A phenylalanine flanked by two glycines sits on a loop of ribosome hibernation promoting factor from Alphaproteobacteria. This protein is our target, and the binder is an antibody Fv. Every structure and outcome here comes from computation, not from experiment.

Target: MEVTMAFRVSGRNLEVGEAMQERITERVRGATTKYFDGGFSGHATIGKDGFGYLTECVVHLDSGVTLEAEGMSADAYDSADKAADNIEKRLRRYKRKRTDHRDGRDKRTVS

Starting antibody: VH: QITLKESGPTLVKPTQTLTLTCTFSGFLFSQDDVALSWIRQPPGKALEWLASISYRDRKRYNPSLKSRLTVTKDTSKNQVVLTMTNMDPVDTATYYCARMDFMKFEYWGQGTLVTVSS VL: DIQMTQSPSSLSTSVGDRVTITCRASQDISNGLAWYQQKPGKAPKLLIYDADKLASGVASRFSGSGSGTDFTFTISSLQPEDVATYFCQQRSGYILTFGQGTKLEIK

Predicted starting complex, target first:
């Protein structure tokens, strides 16, 4: 089981505590290992932009695929959770597309 | 003291492009982590959000109007500019510039009425 | 898209009366709702945010309540200077939507 090679969490004009860094990293690691067998790297950035707290995540899979997602909320932890949820949705879609290609070619004809 | 002021033409012919400028003061766009937004109000109708832009140039547009809108900024002049293409009489409205913080608008310009007619 | 349905569309009442205006969201927006006052020829003024929090410098006769989909704005005792149009604004997601407004008049 591959561990996170390098995943960094930073703030834009704000400090990000260890609890937030751990929360995002664990959410991304959990989602990635659920849907992808290889390692990954990437980063997350948390800032304010007038809409509220915006968390942006970039995940680089060892396969060469890059996934990007974001989450926005009035609460910083919720913005991070939403970003991680959206990364998980992209991972699930990524896995589904690979599975659907194989299943679609095995369709049998019944008389 | 936070102020915002809209400027630009008050009369535009159909099909023309509208360009409006918001000039603001009393806050530092680079340090306050807010957005500037354009909101319009047709006479007697609801407010309609058009576009927002942050210091880091993150832009959001009303999806129903996105193909017609461009928002840009000039931080050195404390200005944000809205461009809206292919104007039509239904676009007649008062156009407001407002500072957005946590998706709410405490600070507004006085607005500028733009009339679109032949 | 989240739609906001505001009622009533207009209201005529007397100085000193209690005024109640409602907004209903087409889906759950938690506490993400603001209320604005707009007088003729003027920009809107923020009164209430996060459903029930009074904005700075706003008179205490104004209040808000609600959560989820049903929200209420109240003026406890109507004053002559409260003649205006009132409207709500949701702030869920990346799209901002305003209610159509309630025109408040004095009999």
């Amino acid at each position: 089981m591959e561990v996170t090679m390098a995943f960094r969490v930073s703030g834009r004009n704000l400090e990000v505590g260890e609890a937030m860094q751990e929360r995002i990293t664990e959410r991304v690691r959990g989602a990635t290992t659920k849907y992808f067998d290889g390692g990954f790297s990437g980063h997350a950035t948390i800032g304010k932009d007038g809409f509220g707290y915006l968390t942006e995540c970039v995940v680089h899979l060892d396969s060469g695929v890059t996934l990007e997602a974001e989450g926005m909320s009035a609460d910083a932890y919720d913005s991070a959770d939403k970003a991680a949820d959206n990364i998980e949705k992209r991972l699930r879609r990524y896995k589904r597309k690979r599975t659907d290609h194989r299943d679609g070619r095995d369709k049998r004809t019944v008389s | 003291q936070i102020t915002l002021k809209e400027s630009g033409p008050t009369l535009v012919k159909p099909t023309q492009t509208l360009t409006l400028t918001c000039t603001f003061s009393g806050f530092l766009f680079s340090q306050d982590d807010v957005a500037l937004s354009w909101i319009r109000q047709p006479p007697g109708k609801a407010l309609e959000w058009l576009a927002s832009i942050s210091y880091r140039d993150r832009k959001r547009y009303n999806p129903s109007l996105k193909s017609r809108l461009t928002v840009t900024k000039d931080t050195s002049k404390n200005q944000v500019v809205l461009t809206m293409t292919n104007m039509d009489p239904v676009d007649t409205a008062t156009y407001y510039c407002a500072r957005m913080d946590f998706m709410k608008f405490e600070y507004w310009g006085q607005g500028t009425l733009v009339t679109v007619s032949s | 898209d989240i739609q906001m349905t505001q009622s009533p569309s207009s209201l005529s009442t007397s100085v000193g009366d209690r005024v109640t205006i409602t907004c209903r969201a087409s889906q759950d927006i938690s506490n993400g709702l603001a209320w604005y006052q707009q007088k003729p020829g003027k920009a809107p003024k923020l009164l209430i945010y996060d459903a029930d929090k009074l904005a700075s410098g706003v008179a205490s006769r104004f209040s808000g309540s609600g959560s989820g989909t049903d929200f209420t704005f109240t003026i406890s005792s109507l004053q002559p200077e409260d003649v205006a149009t009132y409207f709500c604004q949701q702030r869920s997601g990346y799209i901002l939507t305003f209610g159509q407004g309630t025109k408040l008049e004095i009999k």

That phenylalanine is target F51. Antibody residues carry HC or LC for heavy or light chain, numbered sequentially along each; unprefixed residues belong to the target. Each candidate is compared with the parent sequence, the best design so far, and only improvements carry forward.

Would HC D33L + HC D101F be a gain or a loss for binding?

Prediction: neither one. HC L33 trades a hydrogen bond to N13 and contact with K48 for packing against R12 and D49, keeping its backbone bond to G50. HC F101 settles against K48 and D49. Laying hydrophobic groups on these charged residues seems to bring no net benefit.

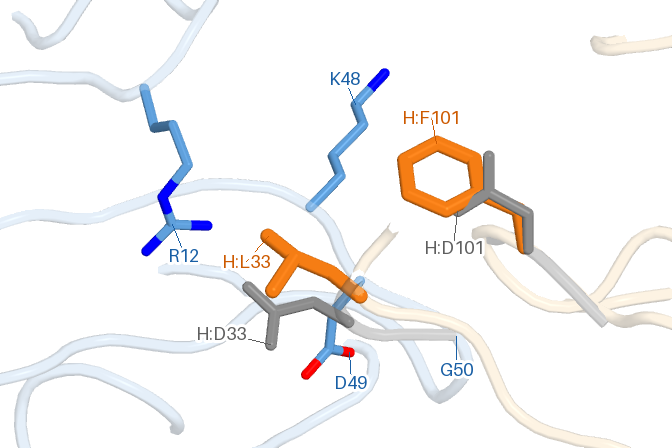
HC D33L + HC D101F near target R12, K48, D49 and G50, with the old binder overlaid on the new pose, old side chains gray, new ones orange and target residues blue. The close-ups each come from a single predicted structure, whose polar contacts are dashed; the text goes by what most predictions agree on, which may be fewer bonds.

Can HC R60D + LC Y94V be regarded as beneficial for engaging the target?

Prediction: no, it is strongly detrimental. In the parent sequence, HC R60 lies against F51 and LC Y94 against M72. Shorter side chains may not reach them, though the candidate cannot be placed reliably enough to tell.

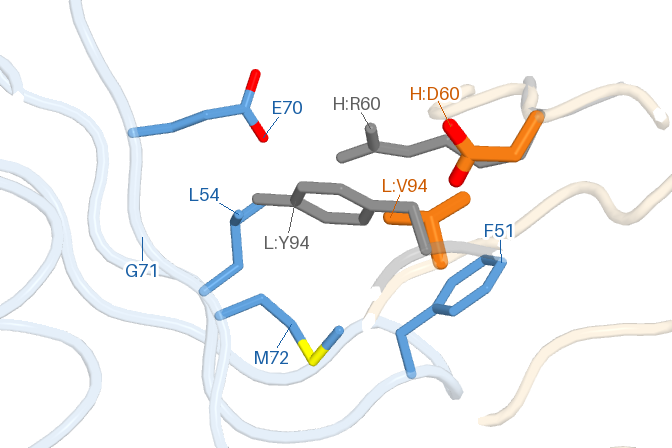
HC R60D + LC Y94V, overlaid on the earlier pose, near target F51, E70 and M72.

Would HC D33T + HC S52W + HC M100A hurt how this binder sticks?

Prediction: yes, it should hurt. HC D33 normally bonds to N13, while HC S52 and HC M100 both touch F51. The new binding geometry is uncertain, but tryptophan could crowd the ring while alanine withdraws hydrophobic support.

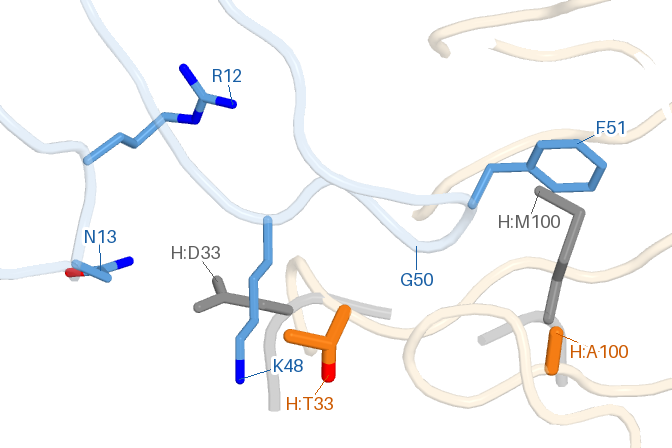
HC D33T + HC M100A near target N13, K48, G50 and F51.

What does HC D33G + HC F102L do to complex formation?

Prediction: complex formation is favoured, and this becomes the parent sequence. HC G33 gives up N13 and K48 but keeps its backbone bond to G50. HC L102 preserves the phenylalanine's contacts with K48, G50, G52 and Y53. HC D101 gains a salt bridge to K48, perhaps because a competing aspartate is gone, although neither substitution is tested alone.

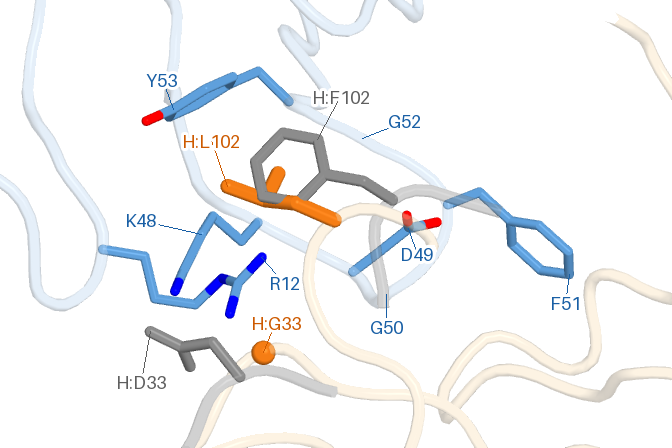
HC D33G + HC F102L near target K48, G50, G52 and Y53.

Is HC S54H + HC R60V + HC M100Y a help, a hindrance, or neither?

Prediction: a major hindrance. All three original residues touch F51. Two new rings and a short, branched valine plausibly spoil the fit around it, but no dependable structure emerges to confirm that.

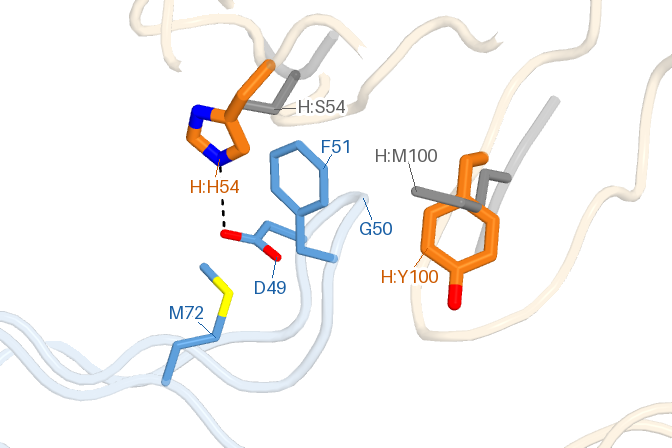
HC S54H + HC M100Y near target D49, G50 and F51.

Would HC S54T + HC D101G be a gain or a loss?

Prediction: a large loss. Glycine cannot replace the HC D101 salt bridge to K48, and threonine adds a methyl group where HC S54 meets F51. Either could matter, as the antibody's placement is unresolved.

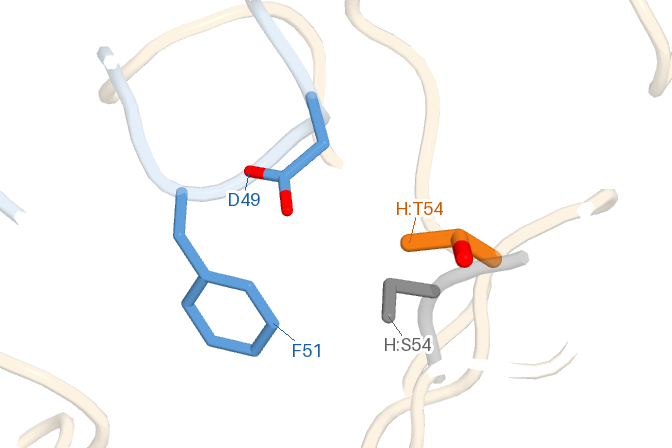
HC S54T near target D49 and F51.

Is HC G33A + HC S54E + HC R60P beneficial for engagement?

Prediction: no, it is highly detrimental. HC A33 keeps the G50 backbone bond, and HC E54 and HC P60 still touch F51. However, the glutamate brings negative charge beside D49, which loses its salt bridge to HC R58. The HC Q31 backbone bond to N13 also goes. Repulsion is a plausible cause, and proline may strain the backbone.

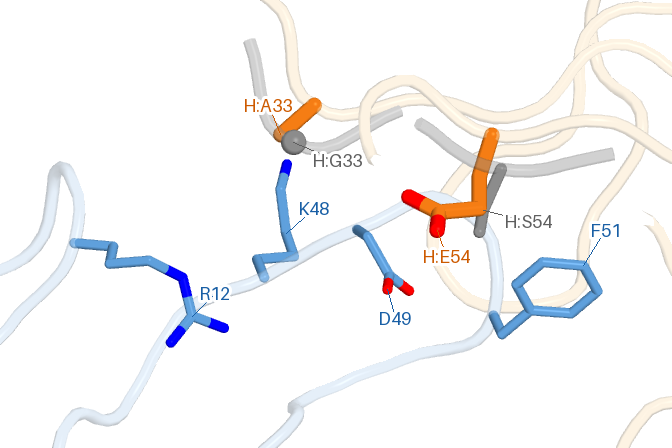
HC G33A + HC S54E near target K48, D49 and F51.

Would HC S30G + HC Y55F hurt binding?

Prediction: no, likely no real effect. Neither position holds a consistent target contact before or after, which probably explains the tolerance.

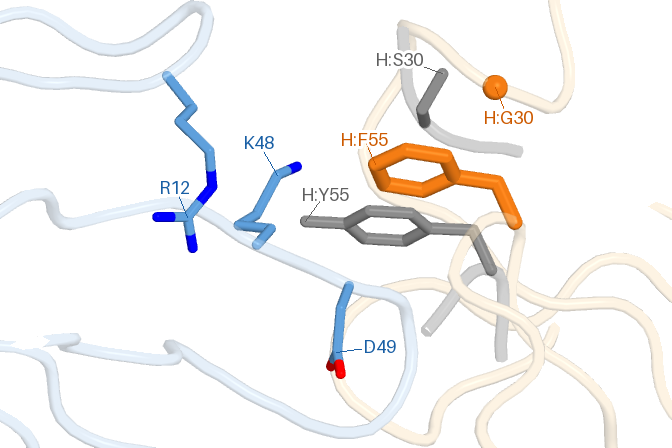
HC S30G + HC Y55F with target R12, K48 and D49.

How does HC I53T + HC R58L + HC D101E affect complex formation?

Prediction: it is strongly disfavoured. HC T53 only grazes F51, as isoleucine does, and HC E101 keeps the K48 salt bridge. HC L58 still touches F51 but loses the arginine's bridges to D49 and E70 and its contact with M72. Removing positive charge beside two acids looks the likeliest cause.

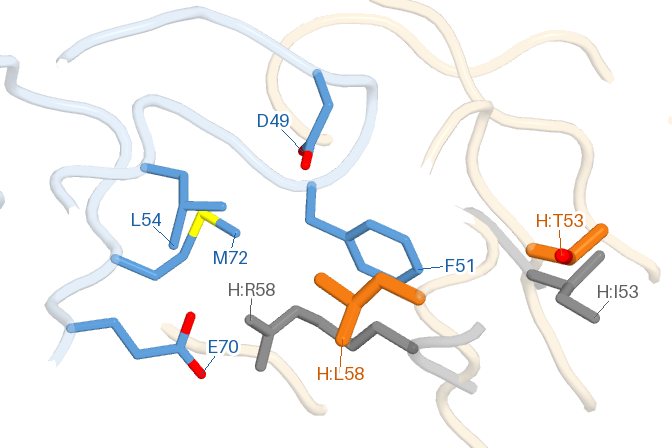
HC I53T + HC R58L near target D49, F51, E70 and M72.

What is the verdict on HC S52I + HC R56Y: help, hindrance, or neither?

Prediction: a serious hindrance. HC Y56 rests against R12 instead of forming the arginine's salt bridge with E56, and HC I52 puts more bulk against F51. The antibody shifts, and HC R58 loses its packing with F51 and M72. Both crowding and lost charge pairing may contribute.

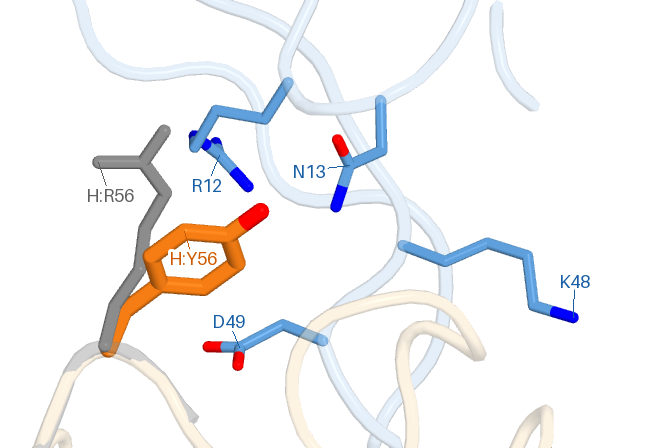
HC R56Y near target R12 and N13, with the old binder overlaid on the new pose.

Would HC S54N + HC M103G + LC G32Y be a gain or a loss?

Prediction: a gain, and all three enter the parent sequence. HC N54 exchanges F51 packing for a hydrogen bond to the D49 backbone, a job suited to a neutral amide. HC G103 also gives up F51 packing, but bonds backbone to backbone with both G50 and F51. LC Y32 reaches A74, where glycine offers no lasting contact. Together these apparently outweigh HC R58 letting go of D49, F51 and M72.

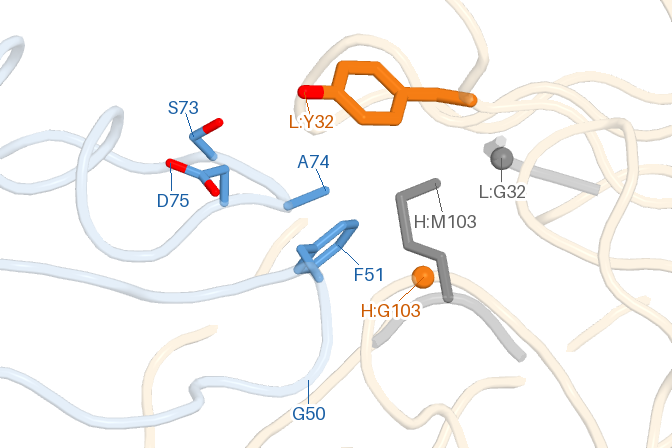
HC M103G + LC G32Y near target G50, F51, A74 and D75.

Can HC Y55Q + LC Y32L be considered beneficial?

Prediction: no, it is inconsequential. HC Y55 only brushes the target, so glutamine has little to lose. LC L32 covers A74 as tyrosine does, suggesting that this contact needs no aromatic ring.

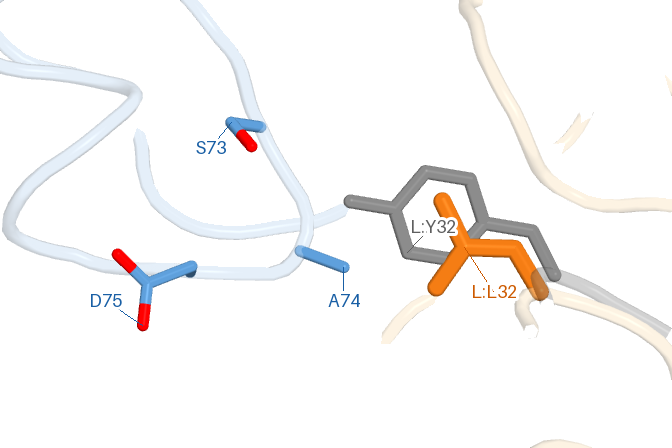
LC Y32L near target S73, A74 and D75.

Would HC Y55D + LC Y94F hurt the binder's grip?

Prediction: no, it should actually help, and both join the parent sequence. HC D55 makes no persistent contact, replacing a tyrosine that skims R12, K48 and D49. LC F94, lacking the hydroxyl, leaves F51 but stays on hydrophobic M72, which HC R58 now touches again. These small changes do not clearly explain the gain.

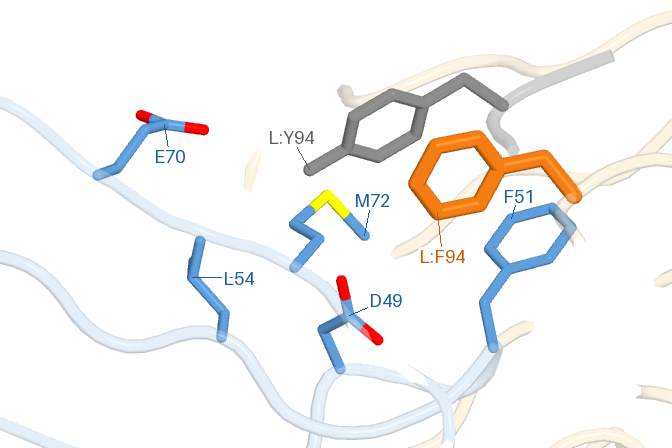
LC Y94F near target F51, E70 and M72.

What happens to complex formation with HC A35G + HC D101E?

Prediction: it is essentially unaffected. HC position 35 hardly meets the target loop with either residue. HC E101 maintains the K48 salt bridge, so charge seems to matter more there than length.

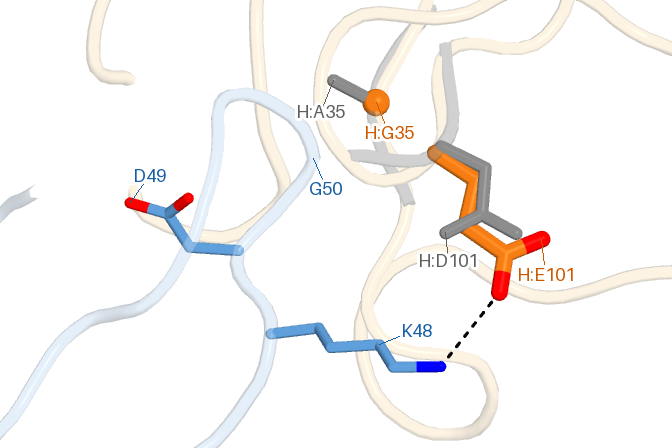
HC A35G + HC D101E near target K48, D49 and G50.

Does HC R58S + HC L102I + HC G103A help, hinder, or do neither?

Prediction: it hinders. HC I102 and HC A103 preserve their predecessors' contacts. HC S58, short and neutral, loses the E70 salt bridge and M72 packing, while LC F94 slips off M72 and LC Y32 loses packing against D75. Suspicion again falls on the missing arginine, though it is not isolated.

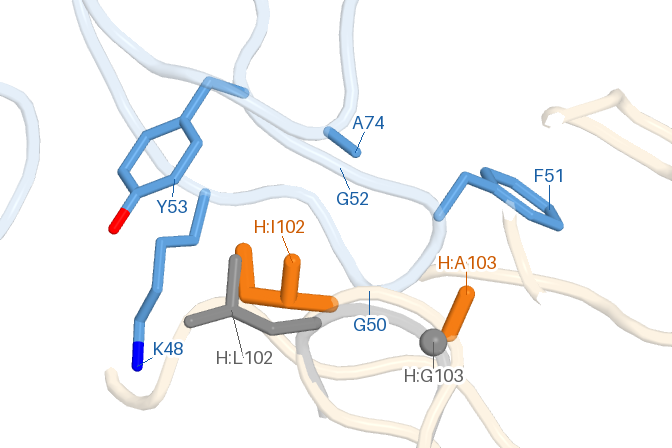
HC L102I + HC G103A near target K48, G50, G52 and Y53.

Would HC N54P + LC Y32E be a gain or a loss?

Prediction: a loss. HC P54 touches D49 but cannot donate the asparagine's hydrogen bond. In the parent sequence, LC Y32 covers A74 and D75 and hydrogen-bonds to D75. Glutamate makes only glancing contacts, and its charge probably suits that acidic neighbour poorly.

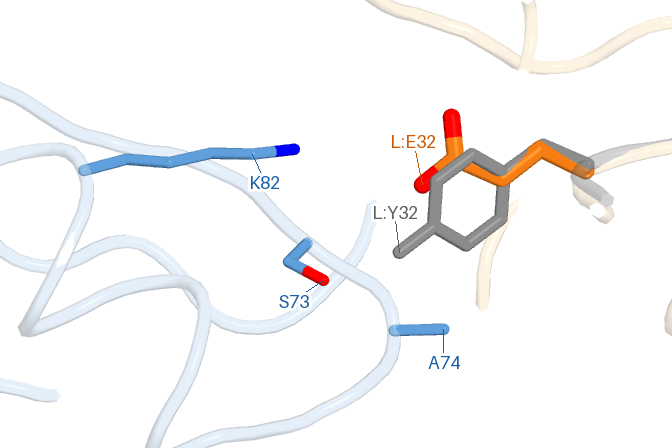
LC Y32E near target S73, A74 and K82, with the old binder overlaid on the new pose.

The best design combines HC D33G + HC S54N + HC Y55D + HC F102L + HC M103G + LC G32Y + LC Y94F. It is predicted to be far better than the start, with moderate confidence in its modelled interface.

Final antibody: VH: QITLKESGPTLVKPTQTLTLTCTFSGFLFSQDGVALSWIRQPPGKALEWLASINDRDRKRYNPSLKSRLTVTKDTSKNQVVLTMTNMDPVDTATYYCARMDLGKFEYWGQGTLVTVSS VL: DIQMTQSPSSLSTSVGDRVTITCRASQDISNYLAWYQQKPGKAPKLLIYDADKLASGVASRFSGSGSGTDFTFTISSLQPEDVATYFCQQRSGFILTFGQGTKLEIK

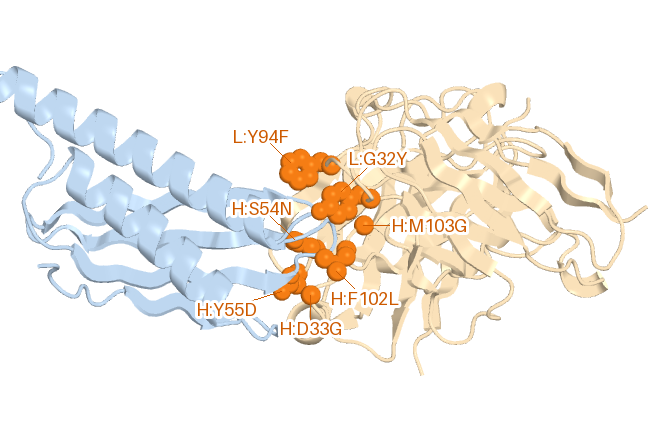
The final complex, with the target pale blue, the binder pale orange and side chains that differ from the start as orange spheres.

So what does this target want? The predictions favour a close grip on its K48 to Y53 stretch, with backbone bonds to G50 from HC G33, HC L102 and HC G103. Around F51 they favour small HC S52 alongside long, flexible HC R60 and HC M100, plus a neutral hydrogen-bond donor, HC N54, facing the D49 backbone.

They also favour matched charges: an acid at HC 101 for K48, and arginines at HC 56 and HC 58 for E56 and E70. The light chain supplies packing, with tyrosine or leucine at LC 32 on A74 and phenylalanine at LC 94 on M72. Because substitutions come in groups, these individual roles remain inferences. Still, the predictions argue against bulky residues crowding F51, acids facing D49 or D75, and stripping charge from the salt bridges.